Replacements in a minibinder for a Helicobacter pylori repeat protein

The starting design is a 68-residue minibinder that lays two helices against a mostly helical face of its target, a tetratricopeptide repeat protein from Helicobacter pylori.

Target sequence: MGLQNYYKQDFTQAKKYFEKSCDLNFGMACGALGDLYNDVEKNLIKAAYFYSKACDLNNGSGCGALGFLYGSGKGVEKNLIKAAYFYSKACDLKDGGGCGNLGVLYQNGQVVEKDLTKAAQYISKACKLGDQKACEVLKEK

Starting design: SLPGDTQEEIMKREMMKQFVKILREAMKQAKQGKASEEVESLIEVAKNFLKKNMSPEAFDKLLKEAKQ

In silico complex, binder last:
């Protein structure tokens, strides 16, 4: 019953390492755990928990991912005010995805007053930080 | 291809994708002069998983791309 493969055992061992590292306050490890729970385990409550720890440890991608969960109500109660806060913190920590998402909030006037100038500035910053979606938006002009 | 999209293959592909993301992020931090025991350990863990679970040619290509 069921096919056992080395990749599942390897995954479990790597996840245990990230858990131990996150317990030692390695923010990057906490962010990696958030990603594994979000996209592989499909456990959004645990994903939000580990992204929150990552963000408290100033991991920018953890802040950006947490902002996204609040913006979509995945694993946490939807809260656009918190989404904007975490996107802003992520952007200050040089996370391109956070900058791009903050730009979208300004473009649409969600929770923040609509401001197409600020939206363009944050999208440009996101592109410079490696967010390919943001770069594609700038090239479509 | 179309016959390759079983649930197991989707799960494995997602695991690989996430470890590629972890590796690239950790190598970016090391490149920015933020190499630490934590960052090097994450690189080692991600590299070990990927090396065991992809072809040597794909792994070598990945490492070359992550150095950009």
């Amino acid at each position: 019953m069921g096919l056992q493969n080395y990749y599942k055992q390897d995954f479990t061992q790597a996840k245990k390492y990230f858990e131990k590292s996150c317990d030692l306050n390695f923010g990057m490890a906490c962010g990696a755990l958030g990603d594994l729970y979000n996209d592989v385990e499909k456990n959004l409550i645990k994903a939000a928990y580990f992204y929150s720890k990552a963000c408290d440890l100033n991991n920018g991608s953890g802040c950006g991912a947490l902002g996204f969960l609040y913006g979509s109500g995945k694993g946490v109660e939807k809260n656009l005010i918190k989404a904007a806060y975490f996107y802003s913190k992520a952007c200050d920590l040089k996370d391109g995805g956070g900058c791009g998402n903050l730009g979208v909030l300004y473009q649409n006037g969600q929770v923040v007053e609509k401001d197409l100038t600020k939206a363009a500035q944050y999208i440009s910053k996101a592109c410079k930080l490696g967010d390919q979606k943001a770069c594609e938006v700038l090239k479509e002009k | 291809s179309l016959p390759g999209d079983t649930q197991e293959e989707i799960m494995k592909r997602e695991m690989m994708k996430q470890f590629v993301k972890i590796l690239r992020e950790a190598m970016k931090q090391a490149k920015q002069g933020k190499a630490s025991e934590e960052v090097e350990s994450l690189i080692e863990v991600a590299k070990n998983f990927l090396k065991k679970n992809m072809s040597p040619e794909a792994f070598d290509k990945l490492l070359k791309e992550a150095k950009q």

Binder Met15, Phe19, Ile22, Leu42 and Val45 cover a hydrophobic patch around target Phe11, Tyr17 and Phe18. At its edges, binder Glu8, Lys21 and Lys52 form salt bridges with target Lys8, Asp35 and Asp10. All structures and binding effects here are computed, not measured, and may be mistaken. Each mutant is compared with the parent sequence, the best design so far. Residues belong to the binder unless marked as the target's.

With Lys12 to Ala and Gln29 to Met, is binding tightened or loosened?

Prediction: Greatly loosened, by the look of it. In the parent sequence, these first-helix residues rest on target Tyr7 and Met28 respectively. The mutant cannot be placed reliably on the target, so contacts offer no explanation.

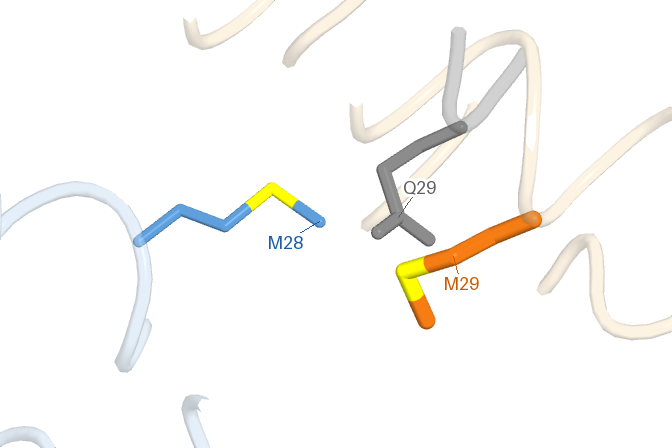
Gln29 to Met beside target Met28, with the old side chain gray, the new one orange and the target's residues blue. Dashes in these pictures mark polar contacts in a single prediction; the text counts only contacts that most of the models share.

Should Glu14 to Phe, Ile22 to Gly and Leu42 to Phe go forward into affinity maturation?

Prediction: Yes; they seem to boost binding, and this becomes the parent sequence. Glu14 sits near the like charge of target Asp39, whereas Phe14, in a shifted pose, nestles among target Phe11, Phe18, Ala32, Asp35, Leu36 and Val40. Gly22 gives up packing on target Phe18 and Ala32, and the Phe42 backbone hydrogen-bonds to target Tyr17. Trading repulsion for a buried ring plausibly helps, though no replacement is tested alone.

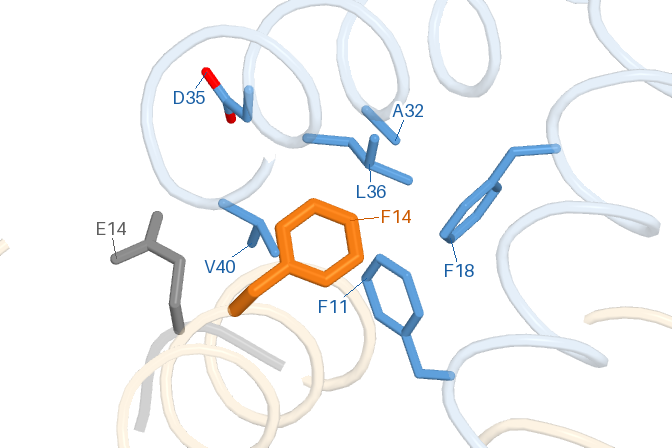
Glu14 to Phe among target Phe11, Phe18, Leu36 and Val40, with the old binder laid onto the new pose.

What do Glu8 to Ala, Glu25 to Asp and Phe49 to Asn do to the strength of the complex?

Prediction: They weaken it. Ala8 settles closer against target Gln4 and Tyr7, and Asp25 still meets target Met28. Asn49, however, loses the ring's contact with target Asp10, and Phe42 leaves target Phe18, which may outweigh the gain.

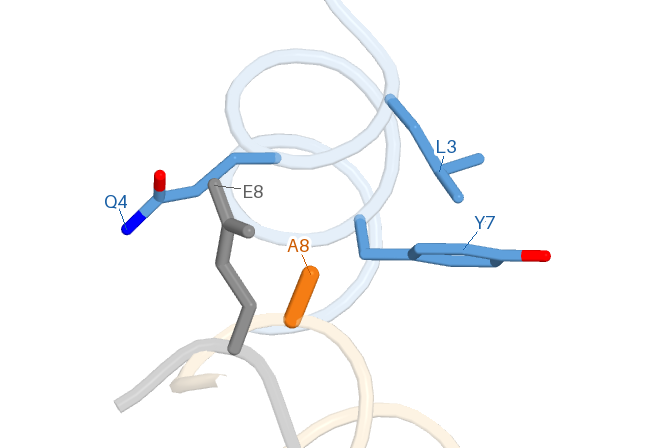
Glu8 to Ala beside target Leu3, Gln4 and Tyr7.

What is the binding consequence of Phe19 to Asp with Asn53 to His?

Prediction: Sharply reduced binding, with no dependable pose. Phe19 covers target Ala14 and Phe18, while Asn53 only grazes the target. A carboxylate on that hydrophobic patch is the likelier cause, since burying charge is costly.

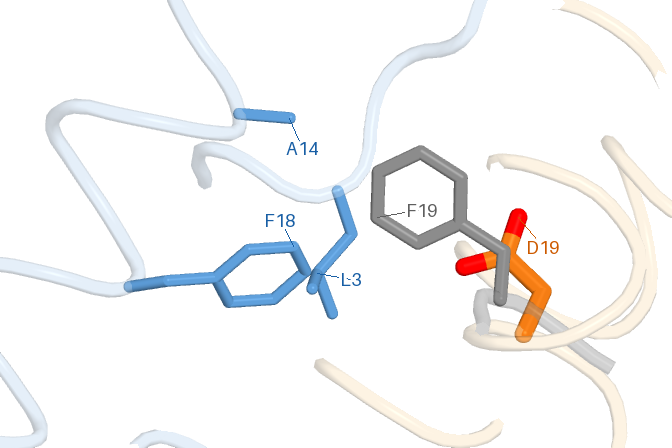
Phe19 to Asp near target Leu3, Ala14 and Phe18.

With Glu25 to Met, Gln29 to Asn and Phe49 to Asn, does binding tighten or loosen?

Prediction: It appears to loosen considerably. Met25 stays on target Met28, but Asn29 loses a faint touch on target Phe26 and Asn49 hardly reaches target Asp10. Hydrogen bonds to target Tyr7 and Tyr17 also vanish, suggesting that both helices sit less well.

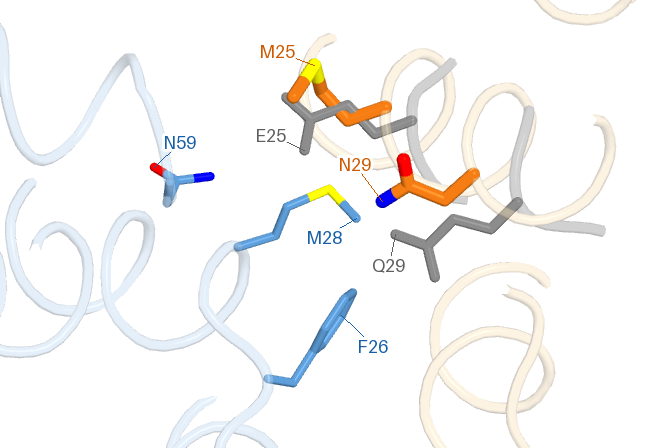
Glu25 to Met and Gln29 to Asn near target Phe26, Met28 and Asn59.

Should Ser1 to Leu and Glu38 to Asn be carried forward?

Prediction: No; they seem to undermine binding. Leu1, at the previously free terminus, merely brushes target Asp39 and Lys42. In the second helix, position 38 trades its backbone hydrogen bond to target Tyr17 for packing on target Leu24. Lost hydrogen bonds from Lys12 and Lys21 may add to the cost.

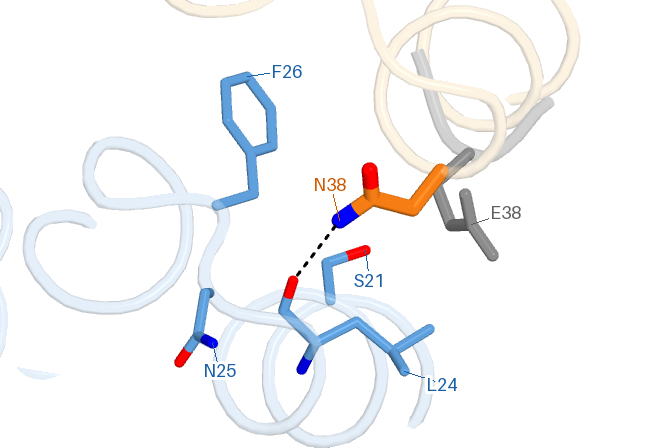
Glu38 to Asn beside target Ser21, Leu24, Asn25 and Phe26.

How do Glu25 to Tyr and Phe49 to Tyr affect the strength of the complex?

Prediction: They strengthen it, and both join the parent sequence. Tyr25 keeps the contact with target Met28, and Tyr49 that with target Asp10, while Ser41 gains a hydrogen bond to target Tyr17. Tyrosine's polar-tipped ring may suit these edges, but the unchanged partners leave the reason uncertain.

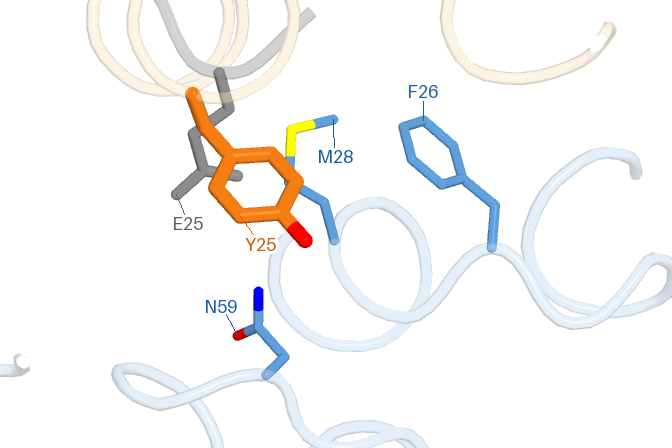
Glu25 to Tyr near target Phe26, Met28 and Asn59.

What follows for binding from Met11 to Phe, Glu38 to Asp and Phe42 to Trp?

Prediction: Much reduced binding. The new ring at position 11 adds target Val40 to its contacts, and Trp42 adds target Ala29. Yet the shorter Asp38 lets go of target Phe26, and Phe14 loses target Ala32, so extra bulk may disturb the existing fit.

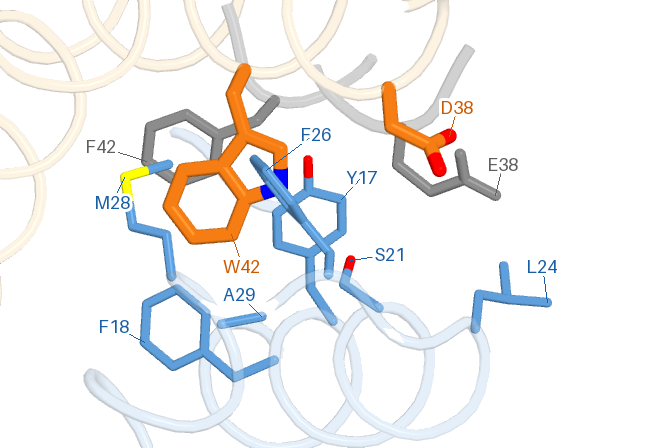
Phe42 to Trp and Glu38 to Asp near target Tyr17, Phe18, Phe26 and Met28.

With Phe14 to Ile, Met15 to Glu and Phe42 to Met, is binding tighter or looser?

Prediction: Far looser, it seems, and no trustworthy pose emerges. The mutant removes two rings that lie against target Phe18 and puts an acid where Met15 meets target Asp10 and Phe11. Lost packing and charge repulsion could both contribute.

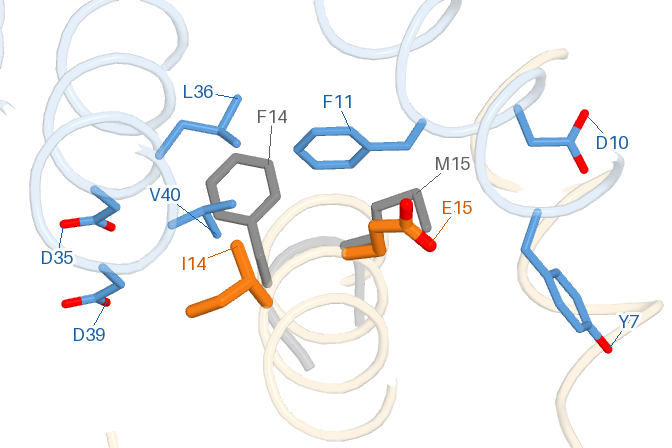
Phe14 to Ile and Met15 to Glu near target Asp10, Phe11, Leu36 and Val40.

Do Gln7 to Asn and Phe42 to Tyr belong in affinity maturation?

Prediction: No; they appear to impair binding. Asn7 drops a marginal contact with target Val40, while Tyr42 keeps all of phenylalanine's partners. Apart from Phe14 slipping off target Ala32, the contacts explain little.

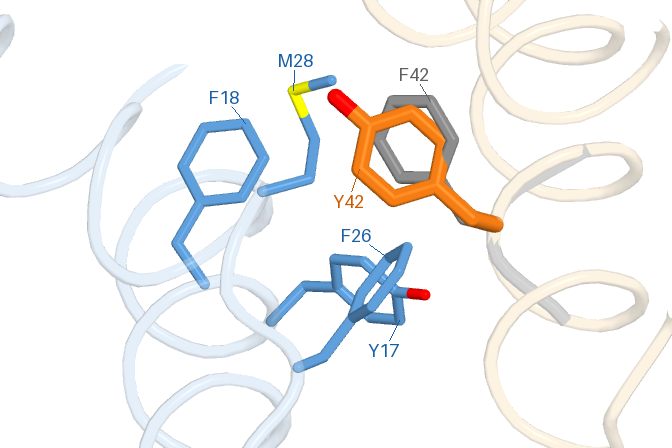
Phe42 to Tyr among target Tyr17, Phe18, Phe26 and Met28.

What do Gln7 to Tyr and Glu38 to Ser do to the complex?

Prediction: They weaken it markedly. Tyr7 leans more fully on target Val40, but the small Ser38 no longer reaches target Phe26, and Ser41 loses its hydrogen bond to target Tyr17. The second helix's losses apparently dominate.

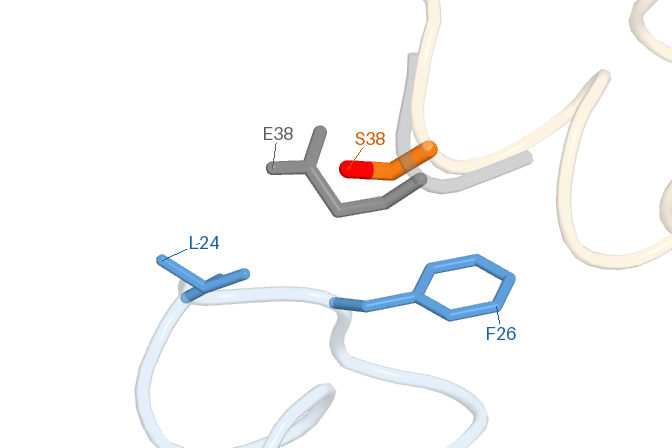
Glu38 to Ser near target Leu24 and Phe26.

What is the binding consequence of Met11 to Glu with Phe42 to Leu?

Prediction: Enhanced binding, making this the parent sequence. Glu11 retains methionine's contact with target Phe11, adds target Tyr7 and forms a salt bridge with target Lys8. Leu42 keeps target Tyr17 and Phe26 but releases target Phe18 and Met28. The new charge pair is a plausible contributor, though its share is not isolated.

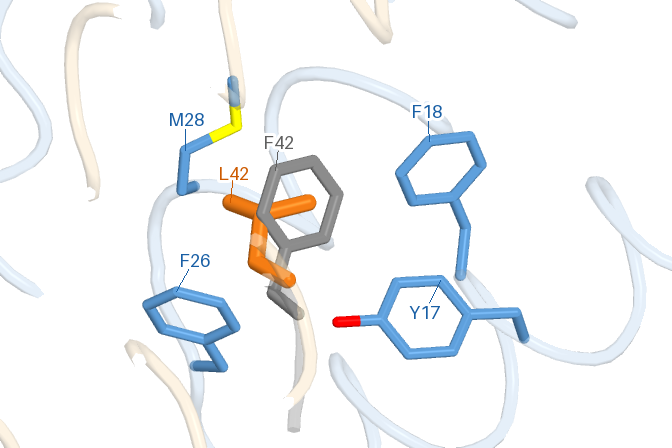
Phe42 to Leu near target Tyr17, Phe18, Phe26 and Met28.

With Ile10 to Met and Gln18 to Leu, is binding tightened or loosened?

Prediction: Loosened a great deal, apparently, leaving the pose uncertain. In the first helix, Ile10 rests on target Val40, and Gln18 lies against target Phe18 and Ala32 while hydrogen-bonding to target Asp35. Leucine's side chain cannot make that bond, which may matter.

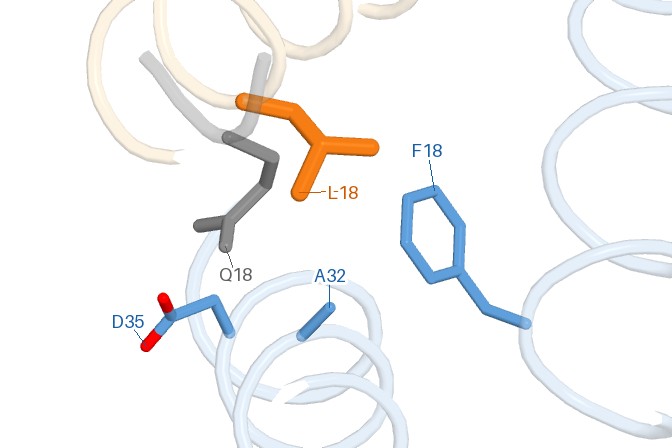
Gln18 to Leu beside target Phe18, Ala32 and Asp35.

Should Glu38 to Asp, Leu42 to Tyr and Lys52 to His be kept?

Prediction: No; they seem to undermine binding severely. Asp38 still touches target Phe26, and Tyr42 spreads onto target Phe18 and Met28 but loses the backbone hydrogen bond. The mostly neutral His52 forfeits the salt bridge to target Asp10, and Lys17 loses its bridge to target Asp35. Added packing probably cannot repay these polar losses.

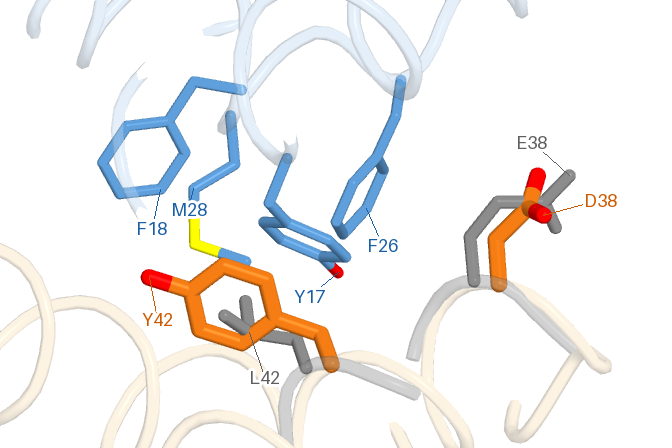
Leu42 to Tyr and Glu38 to Asp near target Tyr17, Phe18, Phe26 and Met28.

What do Ser41 to Glu and Val45 to Ile do to the strength of the complex?

Prediction: They strengthen it, and the parent sequence takes both. Where Ser41 only skims target Tyr17, Glu41 lies along it and pairs with target Lys20. Ile45 keeps valine's contact with target Tyr17 and extends to target Gln13. Longer reach from the second helix may explain the joint gain.

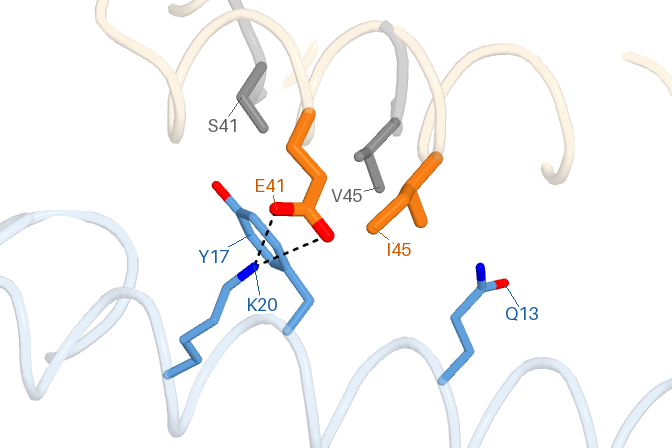
Val45 to Ile and Ser41 to Glu beside target Gln13, Tyr17 and Lys20.

How does binding fare with Leu42 to Phe and Asn53 to His?

Prediction: It is greatly reduced. Phe42 exchanges target Phe26 for target Phe18 and Met28, while His53, like asparagine, scarcely meets target Asp10. Glu38 leaves target Ser21 and Glu41 loses its salt bridge, perhaps because the ring nudges their helix.

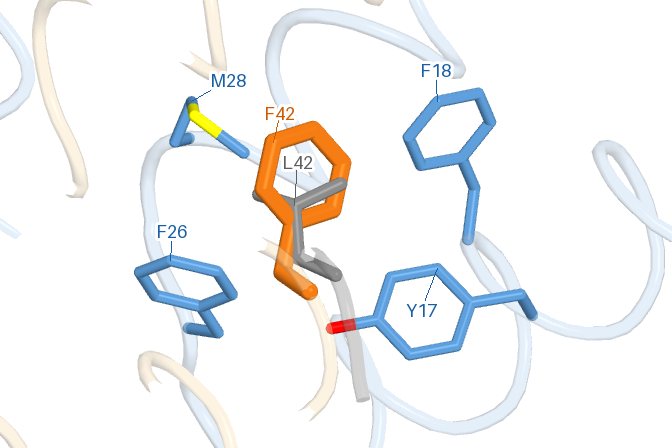
Leu42 to Phe among target Tyr17, Phe18, Phe26 and Met28.

With Lys28 to Glu, Leu42 to Phe and Tyr49 to Phe, does binding tighten or loosen?

Prediction: It loosens substantially, by the look of it. Position 28 has no lasting target contact either way, and Phe49 largely withdraws from target Asp10. Phe42 makes the same exchange as before, with the same losses at Glu38 and Glu41. That repetition suggests the ring fits this parent sequence poorly, although it appeared in an earlier improvement.

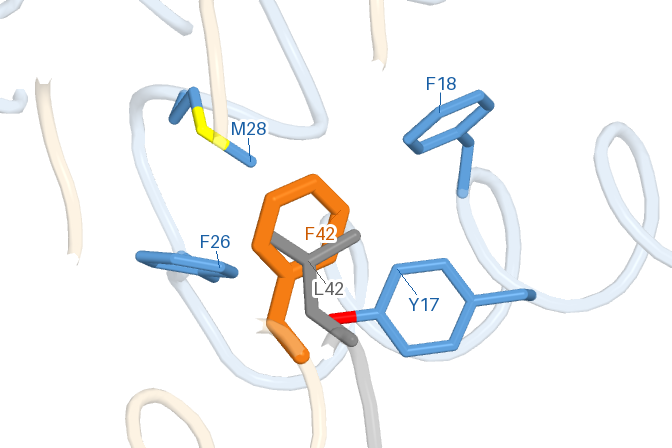
Leu42 to Phe beside target Tyr17, Phe18, Phe26 and Met28.

The best design overall is the mutant that introduces Glu41 and Ile45, and it is predicted to bind far better than the start. It also carries Glu11, Phe14, Gly22, Tyr25 and Tyr49, with position 42 back at leucine.

Final design: SLPGDTQEEIEKRFMMKQFVKGLRYAMKQAKQGKASEEVEELIEIAKNYLKKNMSPEAFDKLLKEAKQ

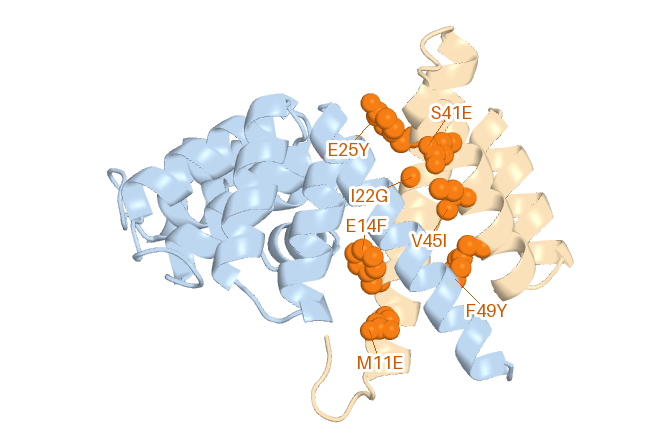
The final complex, with the target pale blue, the binder pale orange and side chains that differ from the start as orange spheres.

What does this target want from a binder? The predictions favor a hydrophobic center, with an aromatic Phe14 among target Phe11, Phe18 and Leu36, and Met15 and Phe19 alongside. They favor aliphatic Leu42 and Ile45 against target Tyr17, and tyrosines at edge positions 25 and 49. Around these, they favor polar side chains with enough reach: Glu11 and Glu41 for target Lys8 and Lys20, Lys17 and Gln18 for target Asp35, Lys52 for target Asp10, and Glu38 against target Ser21 and Leu24.

The predictions disfavor acids at positions 15 and 19, shorter side chains at 38, asparagine at 49, and bulk at 42 that comes at the expense of neighboring contacts. Because every mutant combines replacements, these preferences for single positions remain inferences.